# Editing a nanobody against flavin reductase

The target is flavin reductase from Micromonospora.

Target sequence: MIARPRPHLPMRPAWLCRNCAAPWPCGPAQLALAAEFYGHSIALAFYLAASMQEAIDDAYGLGLCPDLPALHARFLGWLSLARRSHR

Starting nanobody, numbered sequentially along its chain: QVQLVESGGGSVQPGESLRLSCQASGRSIRLFAMAWYRQAPGKQRELVARITSGGRTDYGDSAWGRFTISRDNTRNTVYLQMTSLNVEDTAVYYCNGQELGASSADLVEQYWGRGTQVTVSS

Every structure and binding outcome here comes from computation, not from experiment.

## Leucine 100 to tyrosine

What is the predicted effect on binding of changing leucine 100 to tyrosine in the binder's CDR3 loop?

None. Neither the starting nanobody nor the mutant can be placed reliably on the target, so there are no contacts to compare. The start remains the parent sequence, the best design so far and the basis for the next edit.

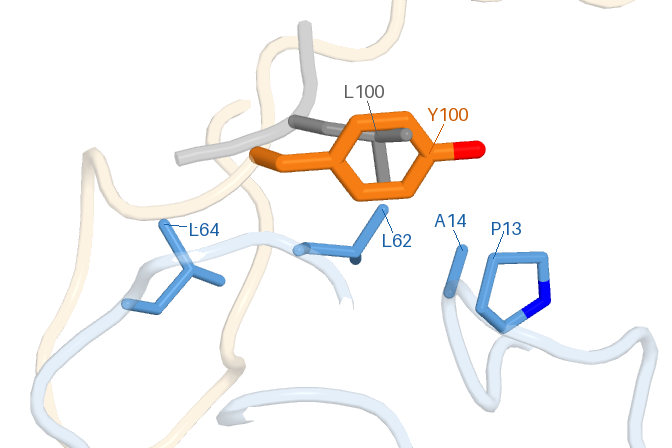
Leucine 100 to tyrosine, with the old side chain gray, the new one orange, and target Pro13, Ala14, Leu62 and Leu64 blue. Dashes in these pictures mark polar contacts in a single prediction; the description keeps to bonds found in a majority of the models.

## Leucine 100 to phenylalanine

Could changing leucine 100 to phenylalanine cost the binder some of its grip?

No, the predicted grip stays about as before. Phenylalanine offers tyrosine's ring without the hydroxyl, but the binding position is still uncertain, and the edit is dropped.

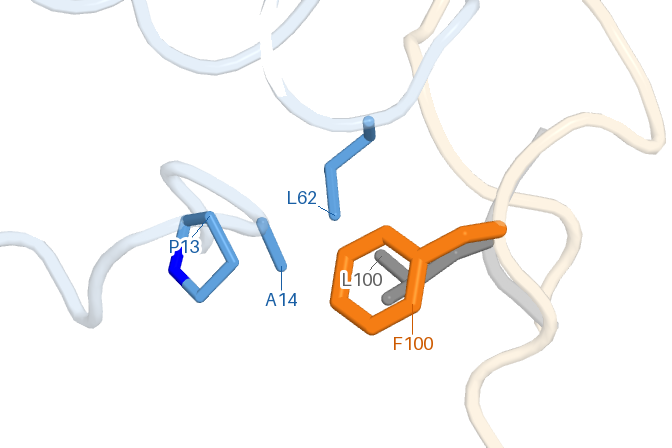
Leucine 100 to phenylalanine, with target Pro13, Ala14 and Leu62.

## Glycine 101 to tryptophan and alanine 105 to phenylalanine

Does changing glycine 101 to tryptophan and alanine 105 to phenylalanine make a poorer binder than the parent sequence?

Yes, a poorer binder is predicted. Two small CDR3 residues become bulky aromatics, which may restrict the loop's shape. There are no dependable contacts to test that idea, and both edits are discarded.

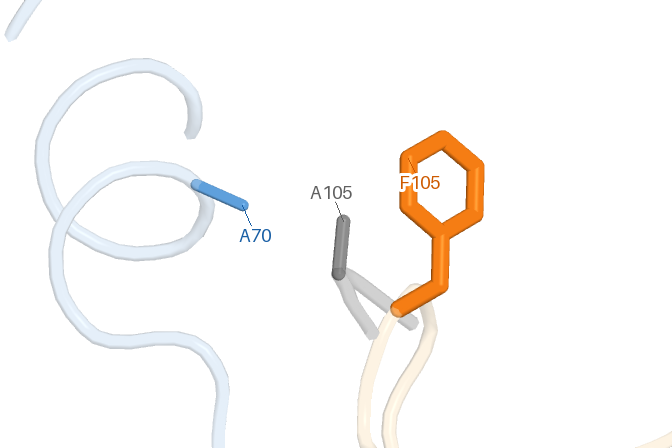
Alanine 105 to phenylalanine, with target Ala70.

## Arginine 50 to valine and aspartate 106 to tyrosine

What word describes the expected effect on binding of arginine 50 to valine together with aspartate 106 to tyrosine?

Decline. The binder gives up a positive charge in CDR2 and a negative one in CDR3 without finding a clear seat on the target. The cause is unresolved, and the parent sequence stands.

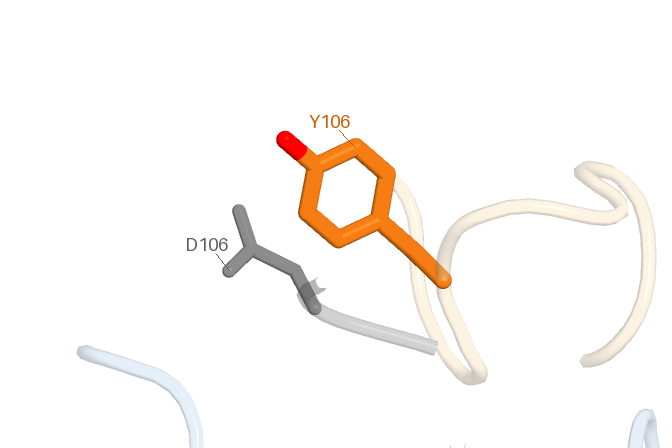
Aspartate 106 to tyrosine, with the old binder laid onto the new pose and no target residue near enough to draw.

## Serine 104 to asparagine

Might changing serine 104 to asparagine in CDR3 loosen the binder's hold?

No, the modelled hold is about the same. Unlike the parent sequence, this mutant can be placed on the target, but its Asn104 only grazes target Asp67 and Ala70. The longer polar side chain appears to add little and is not kept.

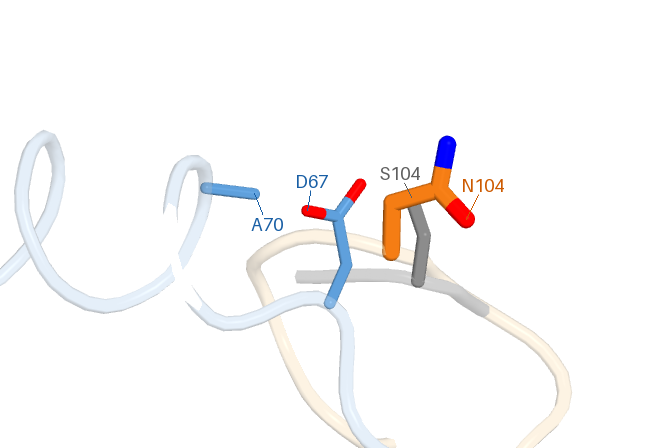
Serine 104 to asparagine, with target Asp67 and Ala70.

## Leucine 100 to glutamine

Is the leucine 100 to glutamine mutant a poorer binder than the parent sequence?

Yes, it is predicted to be poorer. Neither design has a trustworthy position on the target. Since both aromatic replacements are tolerated and a polar amide is not, this site may prefer hydrophobic side chains. The binder keeps Leu100.

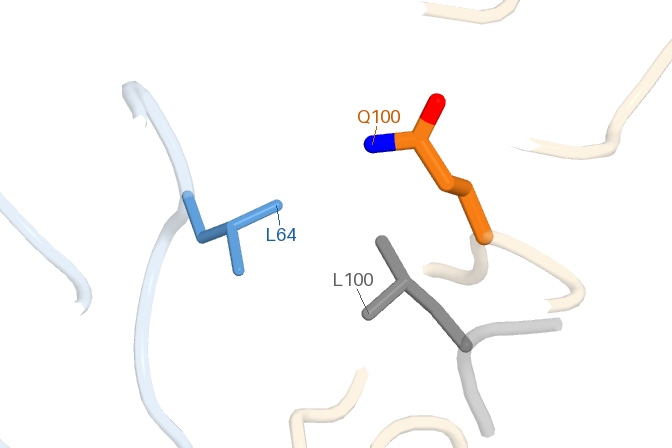
Leucine 100 to glutamine, with target Leu64 and the old binder laid onto the new pose.

## Aspartate 58 to tyrosine and leucine 107 to arginine

What is the predicted binding consequence of aspartate 58 to tyrosine plus leucine 107 to arginine?

Decline. CDR2 loses an acid, while CDR3 trades a hydrophobic side chain for a positive one. With the complex undefined before and after, contacts cannot explain the loss. Neither edit is retained.

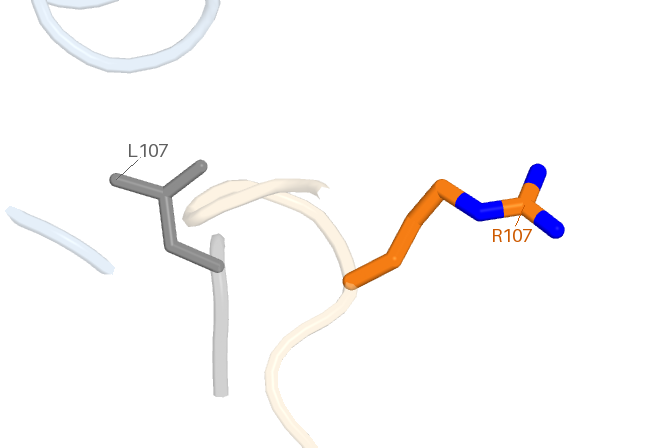
Leucine 107 to arginine, with the old binder laid onto the new pose and no target residue within drawing range.

## Serine 104 to glycine and alanine 105 to glycine

Could changing serine 104 to glycine and alanine 105 to glycine cost the binder some grip?

No, the predicted grip tightens greatly. The binder goes from an uncertain placement to a defined one, in which its Gly104 brushes target Asp67 and Ala70, and its Gly105 backbone hydrogen bonds to Arg74 in a target helix.

Glycine has no side chain and permits backbone angles that other residues disfavor, so the pair may let CDR3 turn closely against that helix. Neither edit is tested alone, so the credit belongs to the pair. This mutant becomes the parent sequence.

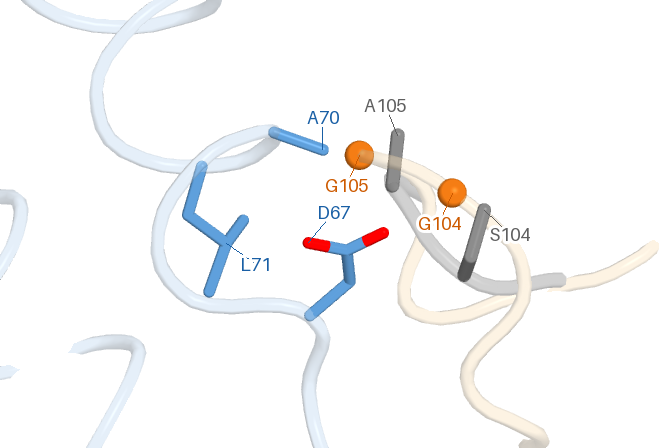
Serine 104 to glycine and alanine 105 to glycine, with target Asp67, Ala70 and Leu71.

## Leucine 100 to tryptophan

Does the leucine 100 to tryptophan mutant bind less well than the new parent sequence?

Yes, its computed binding is weaker. The binder's Leu100 rests against target Ala14 and Leu62. Tryptophan reaches target Pro13 and Leu64 as well, but the hydrogen bond from binder framework residue Tyr37 to the backbone of target Arg18 disappears. The larger ring may shift the binder, gaining local packing at a cost elsewhere. Leucine stays.

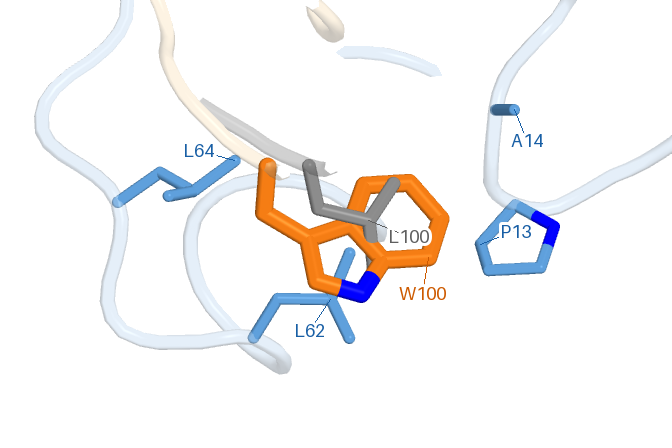
Leucine 100 to tryptophan, with target Pro13, Ala14, Leu62 and Leu64.

## Glycine 104 to aspartate and glutamine 110 to tryptophan

What, in brief, is the predicted effect on binding of glycine 104 to aspartate with glutamine 110 to tryptophan?

A steep decline. In the parent sequence, Gly104 lies beside target Asp67, while CDR3's Gln110 packs against target Leu16 and hydrogen bonds to the backbone of target Ala21. The mutant has no reliable placement. The new acid might repel target Asp67, or tryptophan might fail to replace the amide's bond. Both edits are dropped.

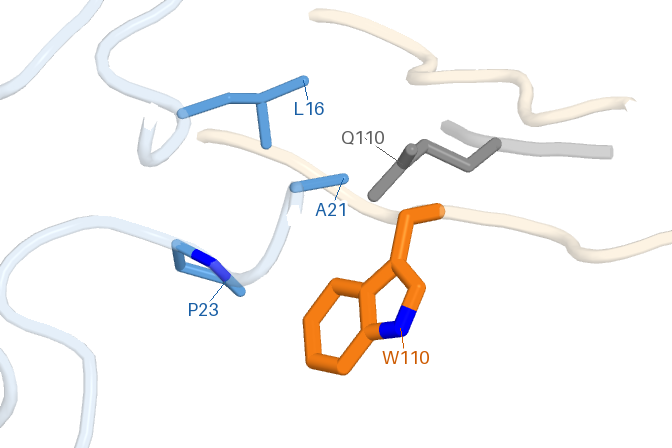
Glutamine 110 to tryptophan, with target Leu16, Ala21 and Pro23.

## Leucine 107 to tyrosine

Could changing leucine 107 to tyrosine weaken the binder's grip?

Yes, the predicted grip loosens sharply. The binder's Leu107 sits against Ala55 in a target helix, and with tyrosine the complex is no longer well defined. A longer, rigid side chain with a polar tip probably fits this nonpolar spot poorly, and leucine is retained.

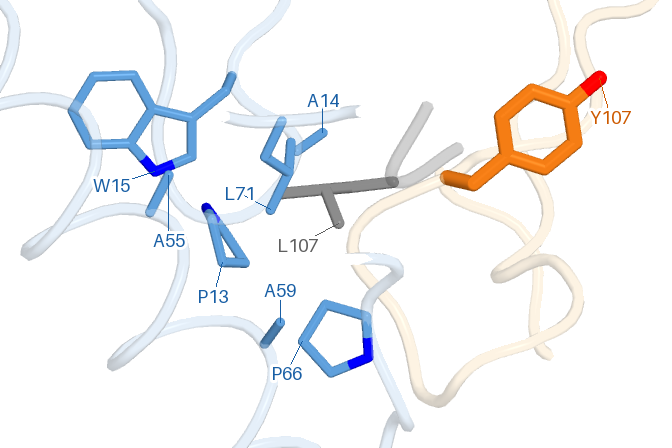
Leucine 107 to tyrosine, laid onto the earlier design's pose, with target residues including Trp15, Ala55, Ala59 and Leu71.

## Valine 108 to tyrosine

Is the valine 108 to tyrosine mutant a poorer binder than the parent sequence?

Yes, it is predicted to be far poorer. Val108 in CDR3 nestles against Ala14 and Leu16 of a target loop, whereas the mutant cannot be positioned with confidence. The ring may simply need more room than this site offers. The edit is set aside.

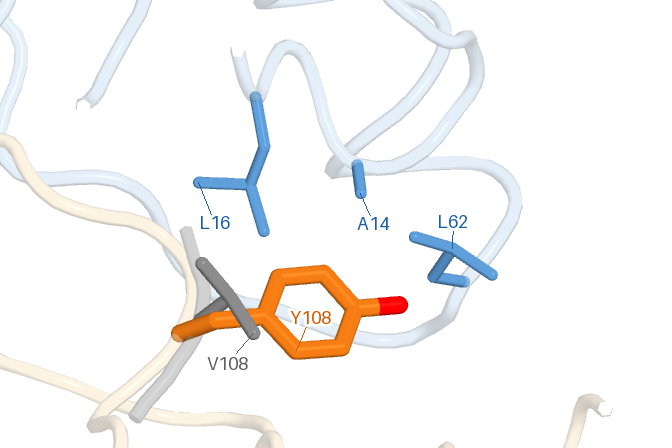
Valine 108 to tyrosine, with target Ala14, Leu16 and Leu62.

## Leucine 100 to glutamate and glutamine 110 to leucine

How would you sum up the expected effect on binding of leucine 100 to glutamate with glutamine 110 to leucine?

A large decline. The first edit puts a charge where the binder meets nonpolar target Ala14 and Leu62. The second removes the amide that bonds to the backbone of target Ala21. Either could explain why the mutant loses its defined position, and neither is kept.

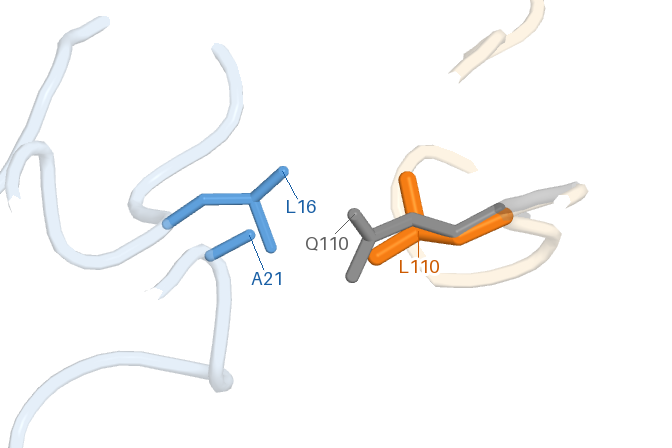
Glutamine 110 to leucine, laid onto the earlier design's pose, with target Leu16 and Ala21.

## Glycine 101 to leucine and alanine 102 to glycine

Might changing glycine 101 to leucine and alanine 102 to glycine cost the binder some of its hold?

Yes, the modelled hold becomes much looser. In the parent sequence, Gly101 skims target Leu64, and Ala102 lightly meets target Leu64, Cys65 and Pro66. The mutant has no dependable placement. Such faint contacts hardly explain so large a loss, so one or both edits may disturb the shape of CDR3. The parent sequence is unchanged.

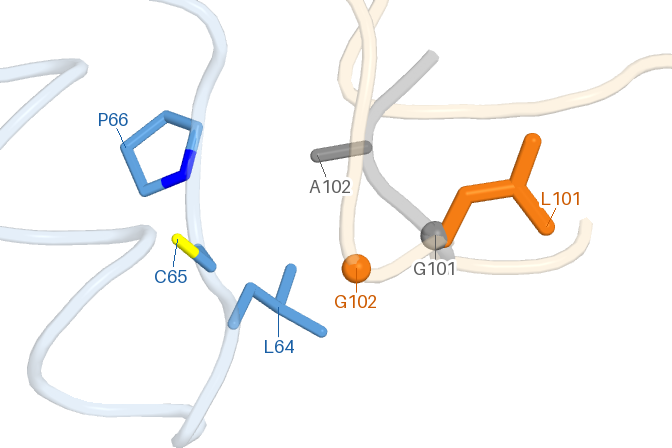
Glycine 101 to leucine and alanine 102 to glycine, with target Leu64, Cys65 and Pro66.

## Valine 108 to leucine

Does changing valine 108 to leucine give a poorer binder than the parent sequence?

Yes, a far poorer one is predicted. Valine's packing against target Ala14 and Leu16 gives way to an uncertain complex. Leucine is also hydrophobic and only one carbon larger, so, taken with the tyrosine mutant, this suggests a tight limit on size. The edit is dropped.

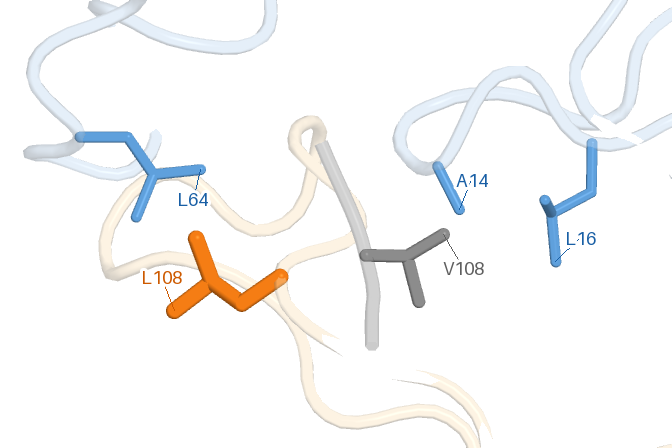
Valine 108 to leucine, laid onto the earlier design's pose, with target Ala14, Leu16 and Leu64.

## Glycine 101 to valine

Which verdict describes the predicted binding consequence of glycine 101 to valine?

Improvement. Like the glycine it replaces, the binder's Val101 only grazes target Leu64, so its contacts do not explain the gain. A compact, branched side chain may steady this part of CDR3. Tryptophan and leucine at this position each come with a second edit, so those mutants do not show that glycine is required. Val101 joins the parent sequence.

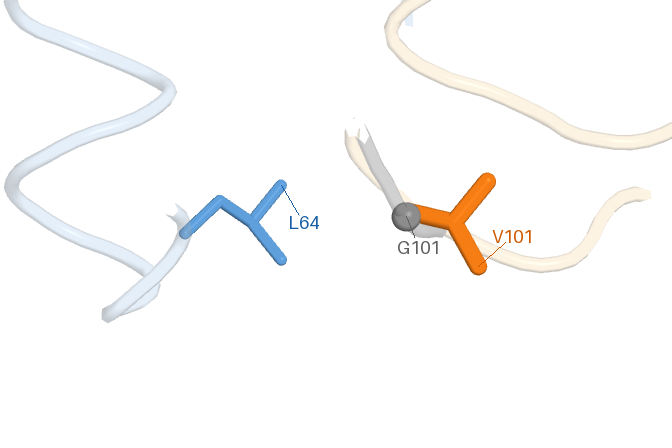
Glycine 101 to valine, with target Leu64.

## Leucine 100 to tryptophan beside Val101

With Val101 next door, could changing leucine 100 to tryptophan cost the binder some grip?

Yes, the predicted grip loosens greatly. The binder's Leu100 now packs against target Pro13, Ala14 and Leu62. Tryptophan adds target Leu64, but binder Tyr37 again loses its hydrogen bond to the backbone of target Arg18. The repeat supports the idea that this large ring disturbs the overall fit, and leucine stays.

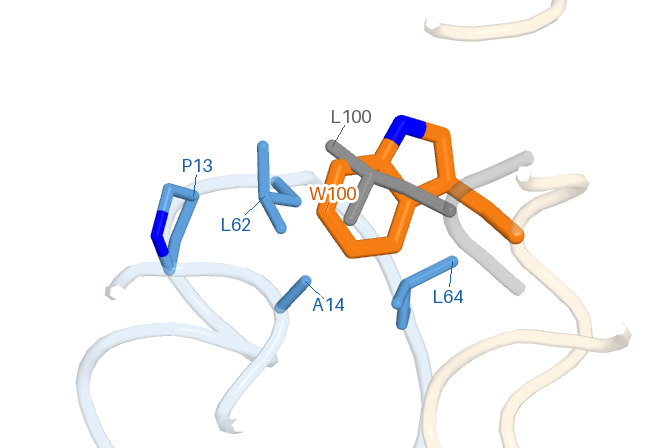
Leucine 100 to tryptophan, shown with target Pro13, Ala14, Leu62 and Leu64.

## Glutamine 98 to glutamate

Is the glutamine 98 to glutamate mutant a poorer binder than the parent sequence?

Yes, it is expected to be poorer. Both side chains lie against target Leu16 from this CDR3 position, but the mutant lacks the hydrogen bond between binder Tyr37 and the backbone of target Arg18. The two residues are nearly the same shape, so the likely difficulty is a charge beside a nonpolar surface. The binder keeps Gln98.

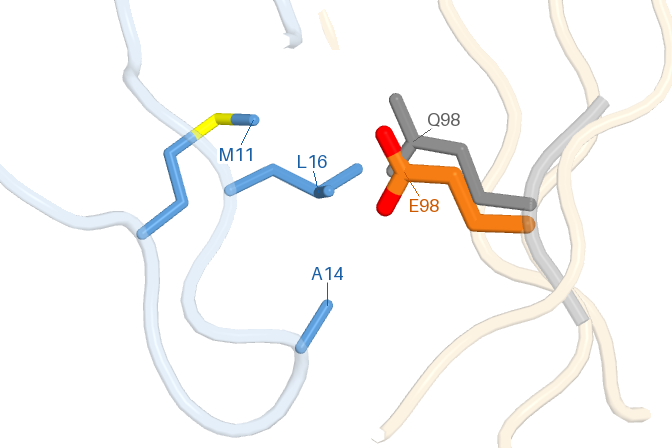
Glutamine 98 to glutamate, with target Met11, Ala14 and Leu16.

## Valine 108 to alanine

What is the predicted effect on binding of valine 108 to alanine?

Improvement. Alanine preserves valine's packing against target Ala14 and Leu16, and the gain comes despite a lost salt bridge between binder Asp61 and target Arg6. Together with the leucine and tyrosine mutants, this suggests that a smaller side chain lets CDR3 settle more comfortably against the target loop. The edit is kept.

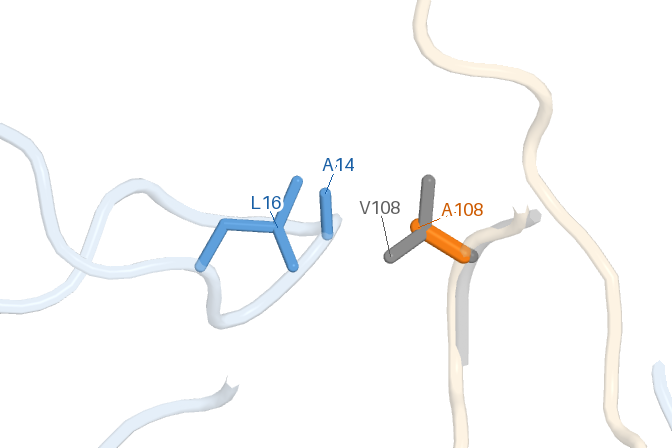
Valine 108 to alanine, with target Ala14 and Leu16.

## What this target wants from a binder

The best design overall carries serine 104 to glycine, alanine 105 to glycine, glycine 101 to valine and valine 108 to alanine. It is predicted to bind far better than the start, although confidence in its modelled interface is only moderate.

Final sequence: QVQLVESGGGSVQPGESLRLSCQASGRSIRLFAMAWYRQAPGKQRELVARITSGGRTDYGDSAWGRFTISRDNTRNTVYLQMTSLNVEDTAVYYCNGQELVASGGDLAEQYWGRGTQVTVSS

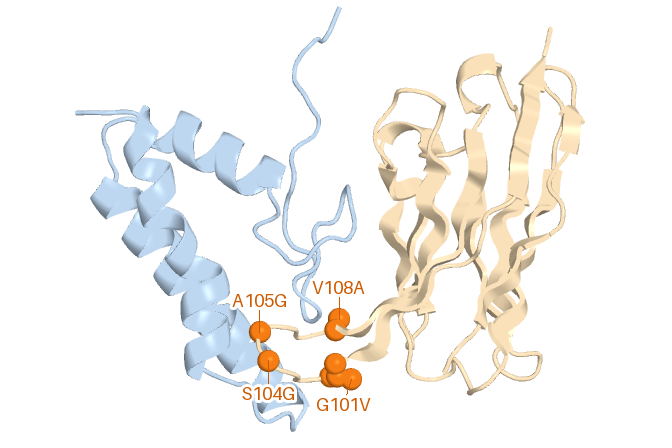
The whole final complex, with the target pale blue, the binder pale orange and the side chains that differ from the start as orange spheres.

The predictions favor a CDR3 that presents modestly sized hydrophobic side chains. The binder's Leu100 covers target Pro13, Ala14 and Leu62, and its Ala102 meets target Leu64. Its Leu107 now rests on target Trp15 and Leu71, and its Ala108 fits against target Ala14 and Leu16. Loop shape also seems to matter: valine is favored at 101 and paired glycines at 104 and 105, with the Gly105 backbone bonding to target Arg74. Neutral amides at binder positions 98 and 110 pack against target Leu16, and Gln110 also bonds to the backbone of target Ala21.

The framework and CDR2 complete the modelled interface, though no single edit tests their roles. Binder Tyr37 and Arg45 hydrogen bond to the target backbone at Arg18 and Cys20, respectively. Target Arg18 also takes a salt bridge from binder Asp58, a backbone hydrogen bond from binder Tyr59 and packing from binder Leu47. The binder's Arg50 lies against target Met11, and its Trp112 against target Ala21.

The predictions disfavor tryptophan or glutamine at binder position 100, glutamate at 98, tyrosine at 107 and side chains larger than valine at 108. They favor a close, compact fit that preserves the hydrogen bond from binder Tyr37 over added bulk that merely touches more of the target.